The target is an unannotated bacterial protein, or possibly one domain of it.

Target sequence: MVFLNPQFSDAVKYVRKSAMQLSSKMRFSSAQLLAMFGTDLYLRNANHANAMAQRLYSGIKDIPGVSINGGPQANALFPILAPEVIERLQSQFKFYVWNHLTGQVRWMCSWDTTEQDVDMFVAAVTAECAR

Starting nanobody, numbered sequentially like the target: QVQLQESGGGSVQAGGSLRLSCVASGSSISNYTVDWYRQAPGKQRELVAGISSSGRTLYGDFVKGRFTISRDNAKNTVYLQMDSLKPEDTAVYYCAAIRRFVVGVESEYWGHGTQVTVSS

This is the structural model for those sequences.
Amino acid sequence: MVFLNPQFSDAVKYVRKSAMQLSSKMRFSSAQLLAMFGTDLYLRNANHANAMAQRLYSGIKDIPGVSINGGPQANALFPILAPEVIERLQSQFKFYVWNHLTGQVRWMCSWDTTEQDVDMFVAAVTAECAR
Amino acid sequence: QVQLQESGGGSVQAGGSLRLSCVASGSSISNYTVDWYRQAPGKQRELVAGISSSGRTLYGDFVKGRFTISRDNAKNTVYLQMDSLKPEDTAVYYCAAIRRFVVGVESEYWGHGTQVTVSS
Repeated sequence: MVFLNPQFSDAVKYVRKSAMQLSSKMRFSSAQLLAMFGTDLYLRNANHANAMAQRLYSGIKDIPGVSINGGPQANALFPILAPEVIERLQSQFKFYVWNHLTGQVRWMCSWDTTEQDVDMFVAAVTAECAR
Repeated sequence: QVQLQESGGGSVQAGGSLRLSCVASGSSISNYTVDWYRQAPGKQRELVAGISSSGRTLYGDFVKGRFTISRDNAKNTVYLQMDSLKPEDTAVYYCAAIRRFVVGVESEYWGHGTQVTVSS
């Protein structure tokens, strides 16, 4: 995939990832992704998803019990949590355990993630880590 | 539990308009993202439009400004206004209500579909 603008490149990466995850029945070629990425609306939605991931990062980075190396990779975070915290959070939310040996999880935001969604999740992480 | 019912499909000539409705019952969908998908015979299902709980929208590239998605939470309903219809828009149209948090899909409900037929 060839990109003319770094911000457009980040948006393309986000959409490829999101398209594969938004619907298991949707698949896009690289050419289709480039054609889809040419609108201001698309870029604003991608920027929103990345902004929500930044909001999530800012809310969790200083919580004792959350170990994270740097900010989001586009729309996703990969923090490390204790197994009992992961278990308690997974009783409330669905998310992927990226590395079971270290306790690394994947948390992702999307075009439709709201600030309230992020804030509620941050509150839950804070509460479970404080137990 | 959420049940979705599409309506508003039918036959129309090219250049015409239709308004699809997706009415939810059982529970409120005000916190759900609602998408419209379509599937023509022998083709893969494709995203037409989506609207988030906060009112953000997105559209498939083929829409090119011809369709508008909207929601009325008081009526627990999402609409797809389809203008300047083309024969290529002929398909069964489905709505889906998706609750996604900051991670995977928490819940997902689908309607049964409504047929849209556009003749040249």

All structures and binding outcomes here are predictions from computed models of the interface, not measurements.

The first design made the swap G50S in the nanobody's CDR2, where the glycine only grazed the target's W111. It was predicted to weaken binding. The serine rested against W111, but the pose shifted: the binder's T33 stopped packing against target D112, and its E106 lost hold of target K94. There may be too little room here for even a small side chain. The starting sequence remained the current lead.

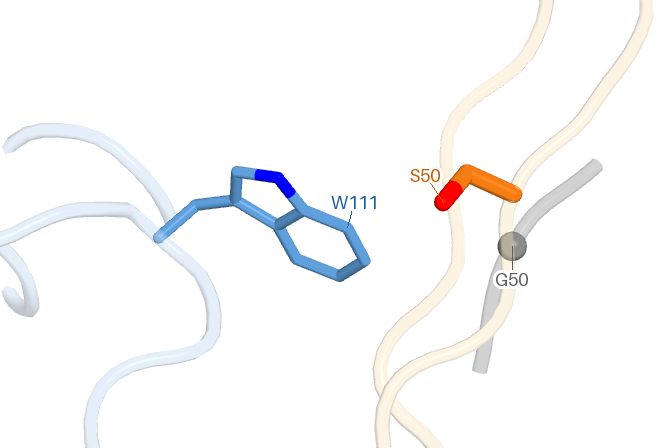
G50S beside target W111, with the old side chain in gray, the new one in orange and target residues in blue. Here and below, any dashes link polar atoms that lie close in one sampled model; the description keeps to bonds found in a majority of the models.

R56P replaced a CDR2 arginine that hydrogen-bonded to the target's helical H48 and lay against both H48 and W111. Predicted binding fell sharply, and the model could not place the nanobody reliably. Proline offers neither arginine's reach nor its hydrogen-bond donors, and it also constrains the backbone, any of which could have mattered.

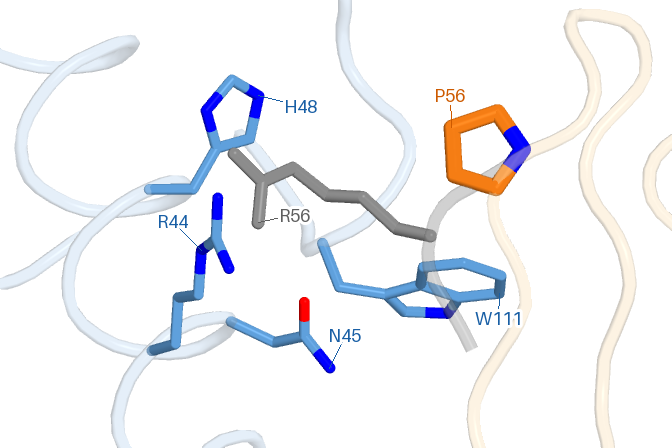
R56P with target R44, N45, H48 and W111.

Also in CDR2, S54D changed a serine that just brushed the target's T114. This swap was predicted to strengthen binding, and it became the current lead. In a shifted pose, the aspartate settled against T114. No new hydrogen bond or salt bridge appeared, so the benefit may have come from a closer fit to this polar loop residue rather than from the charge.

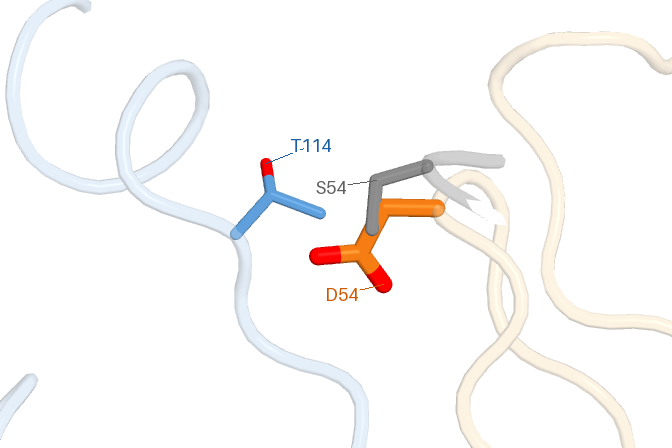
S54D next to target T114.

G50N put asparagine in place of the binder glycine at the edge of target W111. The design was predicted to weaken binding greatly, and no dependable pose emerged. Asparagine is larger than serine and fared worse, which fits the idea that this position needs to leave space for the tryptophan.

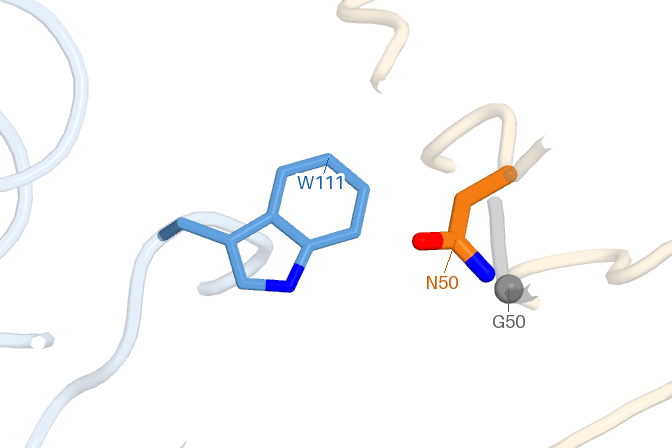
G50N and target W111.

In CDR3, E108L exchanged a glutamate that had no lasting contact with the target. Binding was predicted to weaken. The leucine made no lasting contact either, yet the pose moved, and the binder's V103 gained packing against target W107 while losing its backbone hydrogen bond with target M108. The glutamate may help shape CDR3 indirectly, though the contacts do not show how.

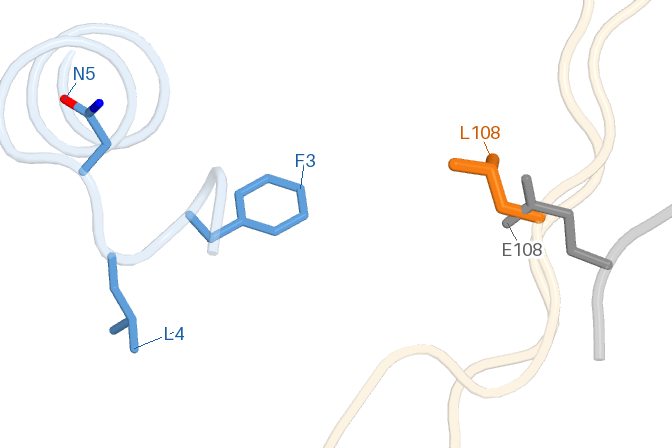
E108L with target F3, L4 and N5.

I51L altered a CDR2 isoleucine that was only marginally in touch with target W111. The prediction was for weaker binding. Leucine remained just as marginal, and in the shifted pose the binder's V103 picked up target F95 and W107, while its E106 added a backbone hydrogen bond to target K94. These gains do not explain the result, and they show that added contacts need not mean a better design.

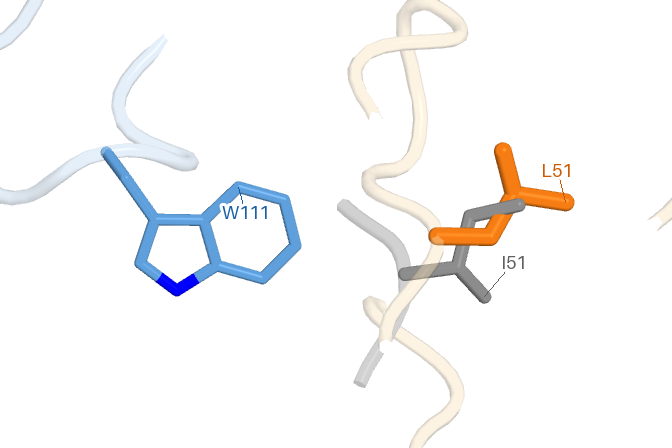
I51L near target W111.

D35S/D54W/V105T changed all three binding loops. The binder's D35 had skimmed target W111, D54 had rested on T114, and V105 had lightly met K94. Together the swaps were predicted to weaken binding severely, leaving the placement of the nanobody uncertain. A bulky tryptophan could have crowded the T114 loop, but no swap was tested alone, so the cause stayed open.

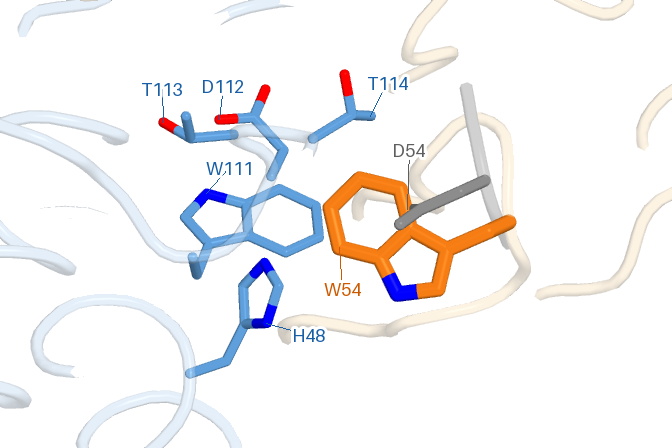
D54W with target H48, W111, D112, T113 and T114.

S52H enlarged a CDR2 serine that sat against the target's W111 and D112. A steep drop in predicted binding followed, with no trustworthy model of the complex. Serine can tuck in close to such a loop, and an imidazole ring was probably too large for the same space.

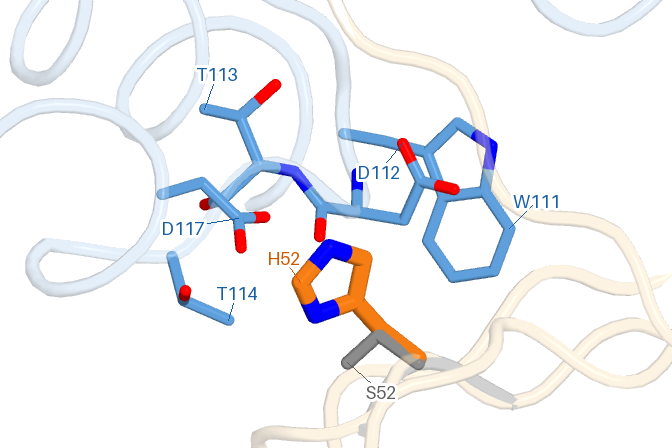
S52H laid onto the earlier design's pose, with target W111, D112, T113, T114 and D117.

V103D put a charge on a CDR3 position whose valine leaned on target M108 and shared a backbone hydrogen bond with it. It was predicted to strengthen binding and was carried forward with S54D as the current lead. The pose shifted but kept that backbone bond. The aspartate also formed a salt bridge with target R106, hydrogen-bonded to the backbone of Y96 and lay against F95. Although aromatic residues surround this spot, the target offers a positive charge and a backbone partner here, and a carboxylate could probably use both where valine could use neither.

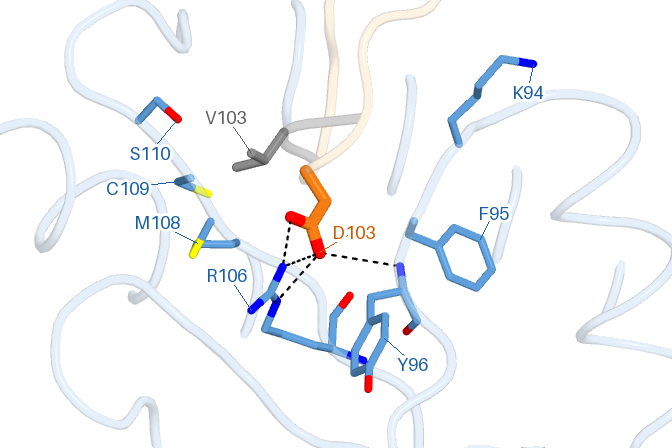
V103D among target K94, F95, Y96, R106, M108, C109 and S110.

Next door, V102L lengthened a valine nestled among the target's F95, W107 and F121. This design was predicted to weaken binding. Leucine touched the same aromatics, and the binder's F101 gained target F121, but the pose moved and the binder's E106 lost its contacts with target F93 and K94. Leucine branches farther from the backbone than valine, and fitting that shape may have pulled the neighboring part of CDR3 away.

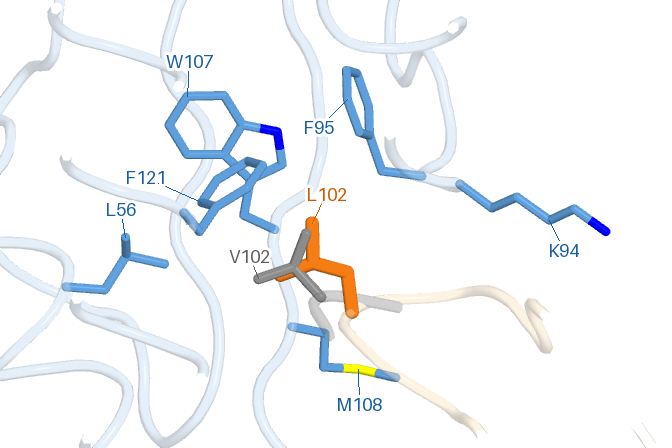
V102L with target L56, K94, F95, W107, M108 and F121.

R56K kept the positive charge of the binder arginine that hydrogen-bonded to target H48 and pressed against H48 and W111. Predicted binding declined. Lysine still lay along both rings in a shifted pose, but the hydrogen bond was gone. Charge and length apparently supplied only part of what arginine's flat guanidinium group provided.

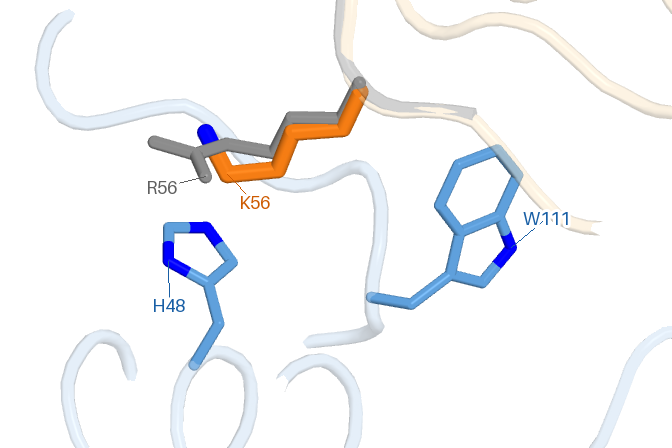
R56K with target H48 and W111, the old binder laid onto the new pose.

R56S put a short polar side chain at the same position, in place of the arginine spanning target H48 and W111. It was predicted to weaken binding drastically, and the model settled on no convincing arrangement. Since serine and proline both did much worse than lysine, a long side chain seemed to matter most here, with arginine's hydrogen bond a likely further benefit.

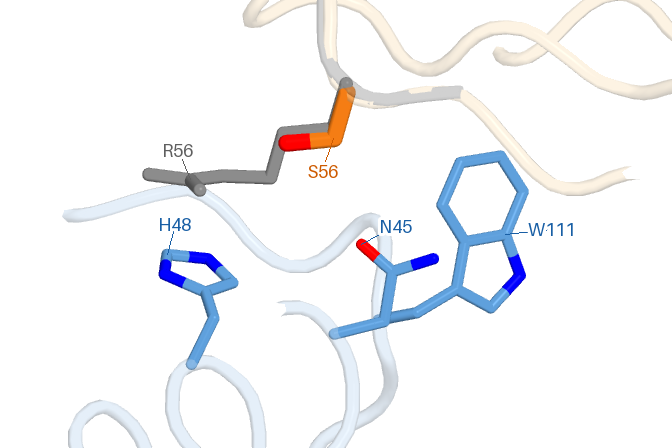
R56S laid onto the earlier design's pose, with target N45, H48 and W111.

I51A/S52Q/D103S combined swaps in CDR2 and CDR3. The binder's I51 had grazed target W111, S52 had fitted against W111 and D112, and D103 had engaged target F95, Y96, R106 and M108. Predicted binding was far weaker, and the complex could not be modeled with confidence. Glutamine may have crowded position 52, as histidine seemed to, and serine could not supply the salt bridge at 103, but their effects could not be separated from each other or from I51A.

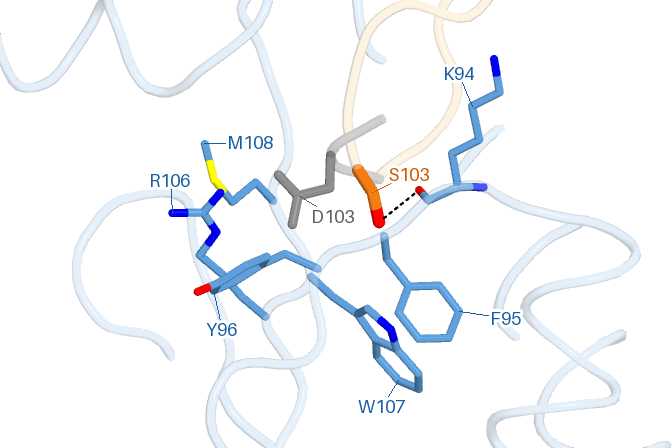
D103S with target K94, F95, Y96, R106, W107 and M108.

In L58R/V102I/V105P, the outgoing leucine had rested on target W111, V102 had sat among F95, W107 and F121, and V105 had brushed K94. Predicted binding was essentially unchanged, so the current lead stood. Arginine kept the W111 contact, isoleucine met target W107, M108 and F121, and proline stayed at the fringe of K94. The binder's D103 added packing against target R106 and a hydrogen bond to the M108 backbone. Either each swap was tolerated or their effects offset one another.

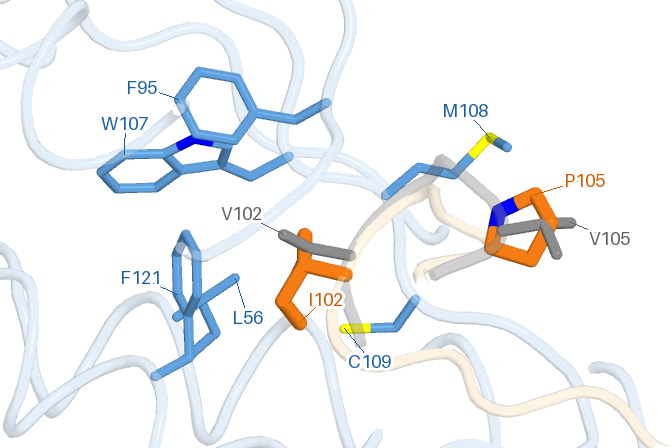
V102I and V105P with target L56, F95, W107, M108, C109 and F121.

V105I on its own slightly enlarged the CDR3 valine that skimmed target K94. It was predicted neither to strengthen nor to weaken binding appreciably, and it was not kept. Isoleucine was equally peripheral, probably leaving its extra carbon little to touch. The binder's D103 gained the same contacts as in the previous design, again without a net benefit.

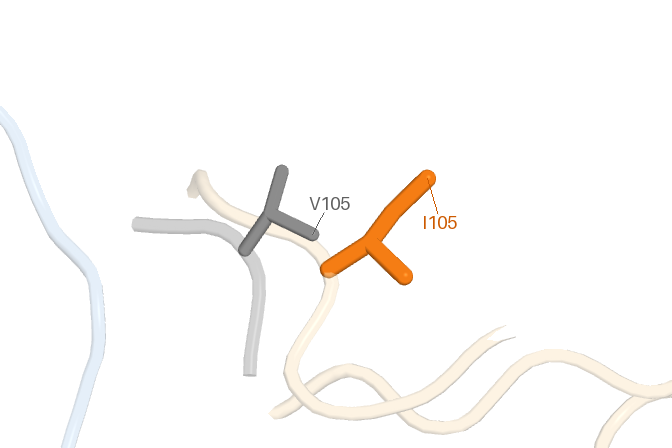
V105I, with no target residue close enough to be drawn.

L58R/F101I/V102I replaced the binder leucine on target W111, the phenylalanine against F93, D117 and M120, and the valine among F95, W107 and F121. The combination was predicted to strengthen binding, and all three swaps joined the current lead. R58 and I101 kept their predecessors' partners. I102 gave up F95, retained W107 and F121, and reached the target's helical L56 and V118, while D103 again added its contacts with R106 and M108. A smaller residue at 101 may have let I102 sit deeper in the hydrophobic pocket. However, the earlier design with L58R/V102I also carried V105P, so the gain could not be assigned to F101I alone.

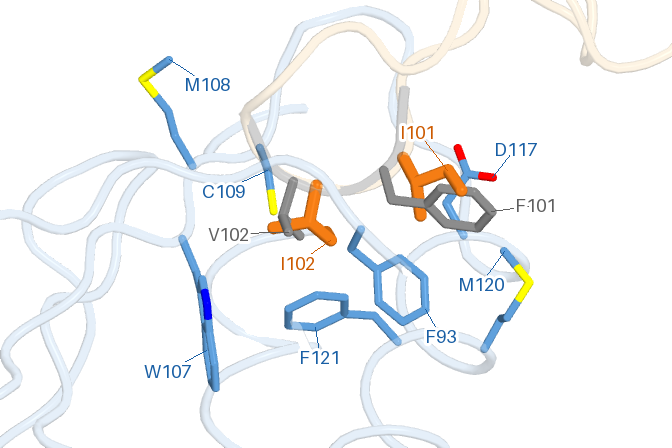
V102I and F101I with target F93, W107, M108, C109, D117, M120 and F121.

R100S removed a CDR3 arginine that formed a salt bridge with target D112. Predicted binding stayed about level, and the current lead kept its arginine. The serine only brushed target D117, while the binder's I102 lost target V118 and its D103 lost one hydrogen bond to the M108 backbone. The contacts do not explain why this cost so little, though a solvent-exposed salt bridge often contributes little net energy.

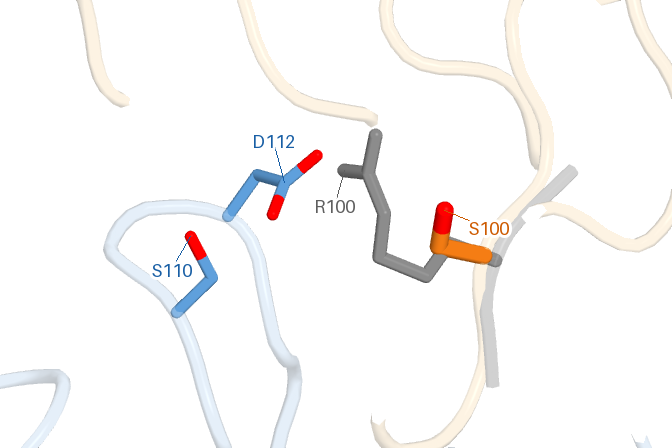
R100S with target S110 and D112.

The best design overall was S54D/L58R/F101I/V102I/V103D. It was predicted to bind far more strongly than the starting nanobody, and its interface was modeled with confidence.

Final sequence: QVQLQESGGGSVQAGGSLRLSCVASGSSISNYTVDWYRQAPGKQRELVAGISSDGRTRYGDFVKGRFTISRDNAKNTVYLQMDSLKPEDTAVYYCAAIRRIIDGVESEYWGHGTQVTVSS

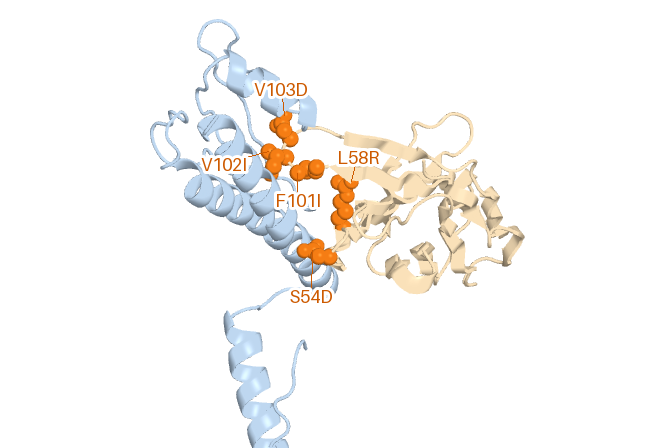
The whole final complex, with the target in pale blue, the binder in pale orange and the side chains that differ from the start as orange spheres.

The predictions favored a binder that fits closely around the target's W111 loop and adjacent H48. That meant glycine at binder position 50, serine at 52, isoleucine rather than leucine at 51, and aspartate at 54 against target T114. Arginine was preferred at 56, where it both covered the rings and hydrogen-bonded to H48, and either leucine or arginine could lie on W111 from 58. The binder's T33 and T57 also hydrogen-bonded to target D112 and N45, and its R99 paired with D117, though none of these was varied.

In CDR3, the predictions favored hydrophobic side chains at 101 and 102, with paired isoleucines in the best design facing target F93 and M120 and the pocket of L56, W107, V118 and F121. Beside them, aspartate at 103 suited target R106 and the backbones of Y96 and M108. Binder position 105 and the salt bridge from 100 appeared more forgiving. The changes to avoid were added bulk at 50 or 52, short side chains at 56, and leucine at 102 or 108. Several designs with weaker predicted binding had lost the binder's E106 contacts with target K94 or its backbone bond to target M108, so both appeared worth preserving.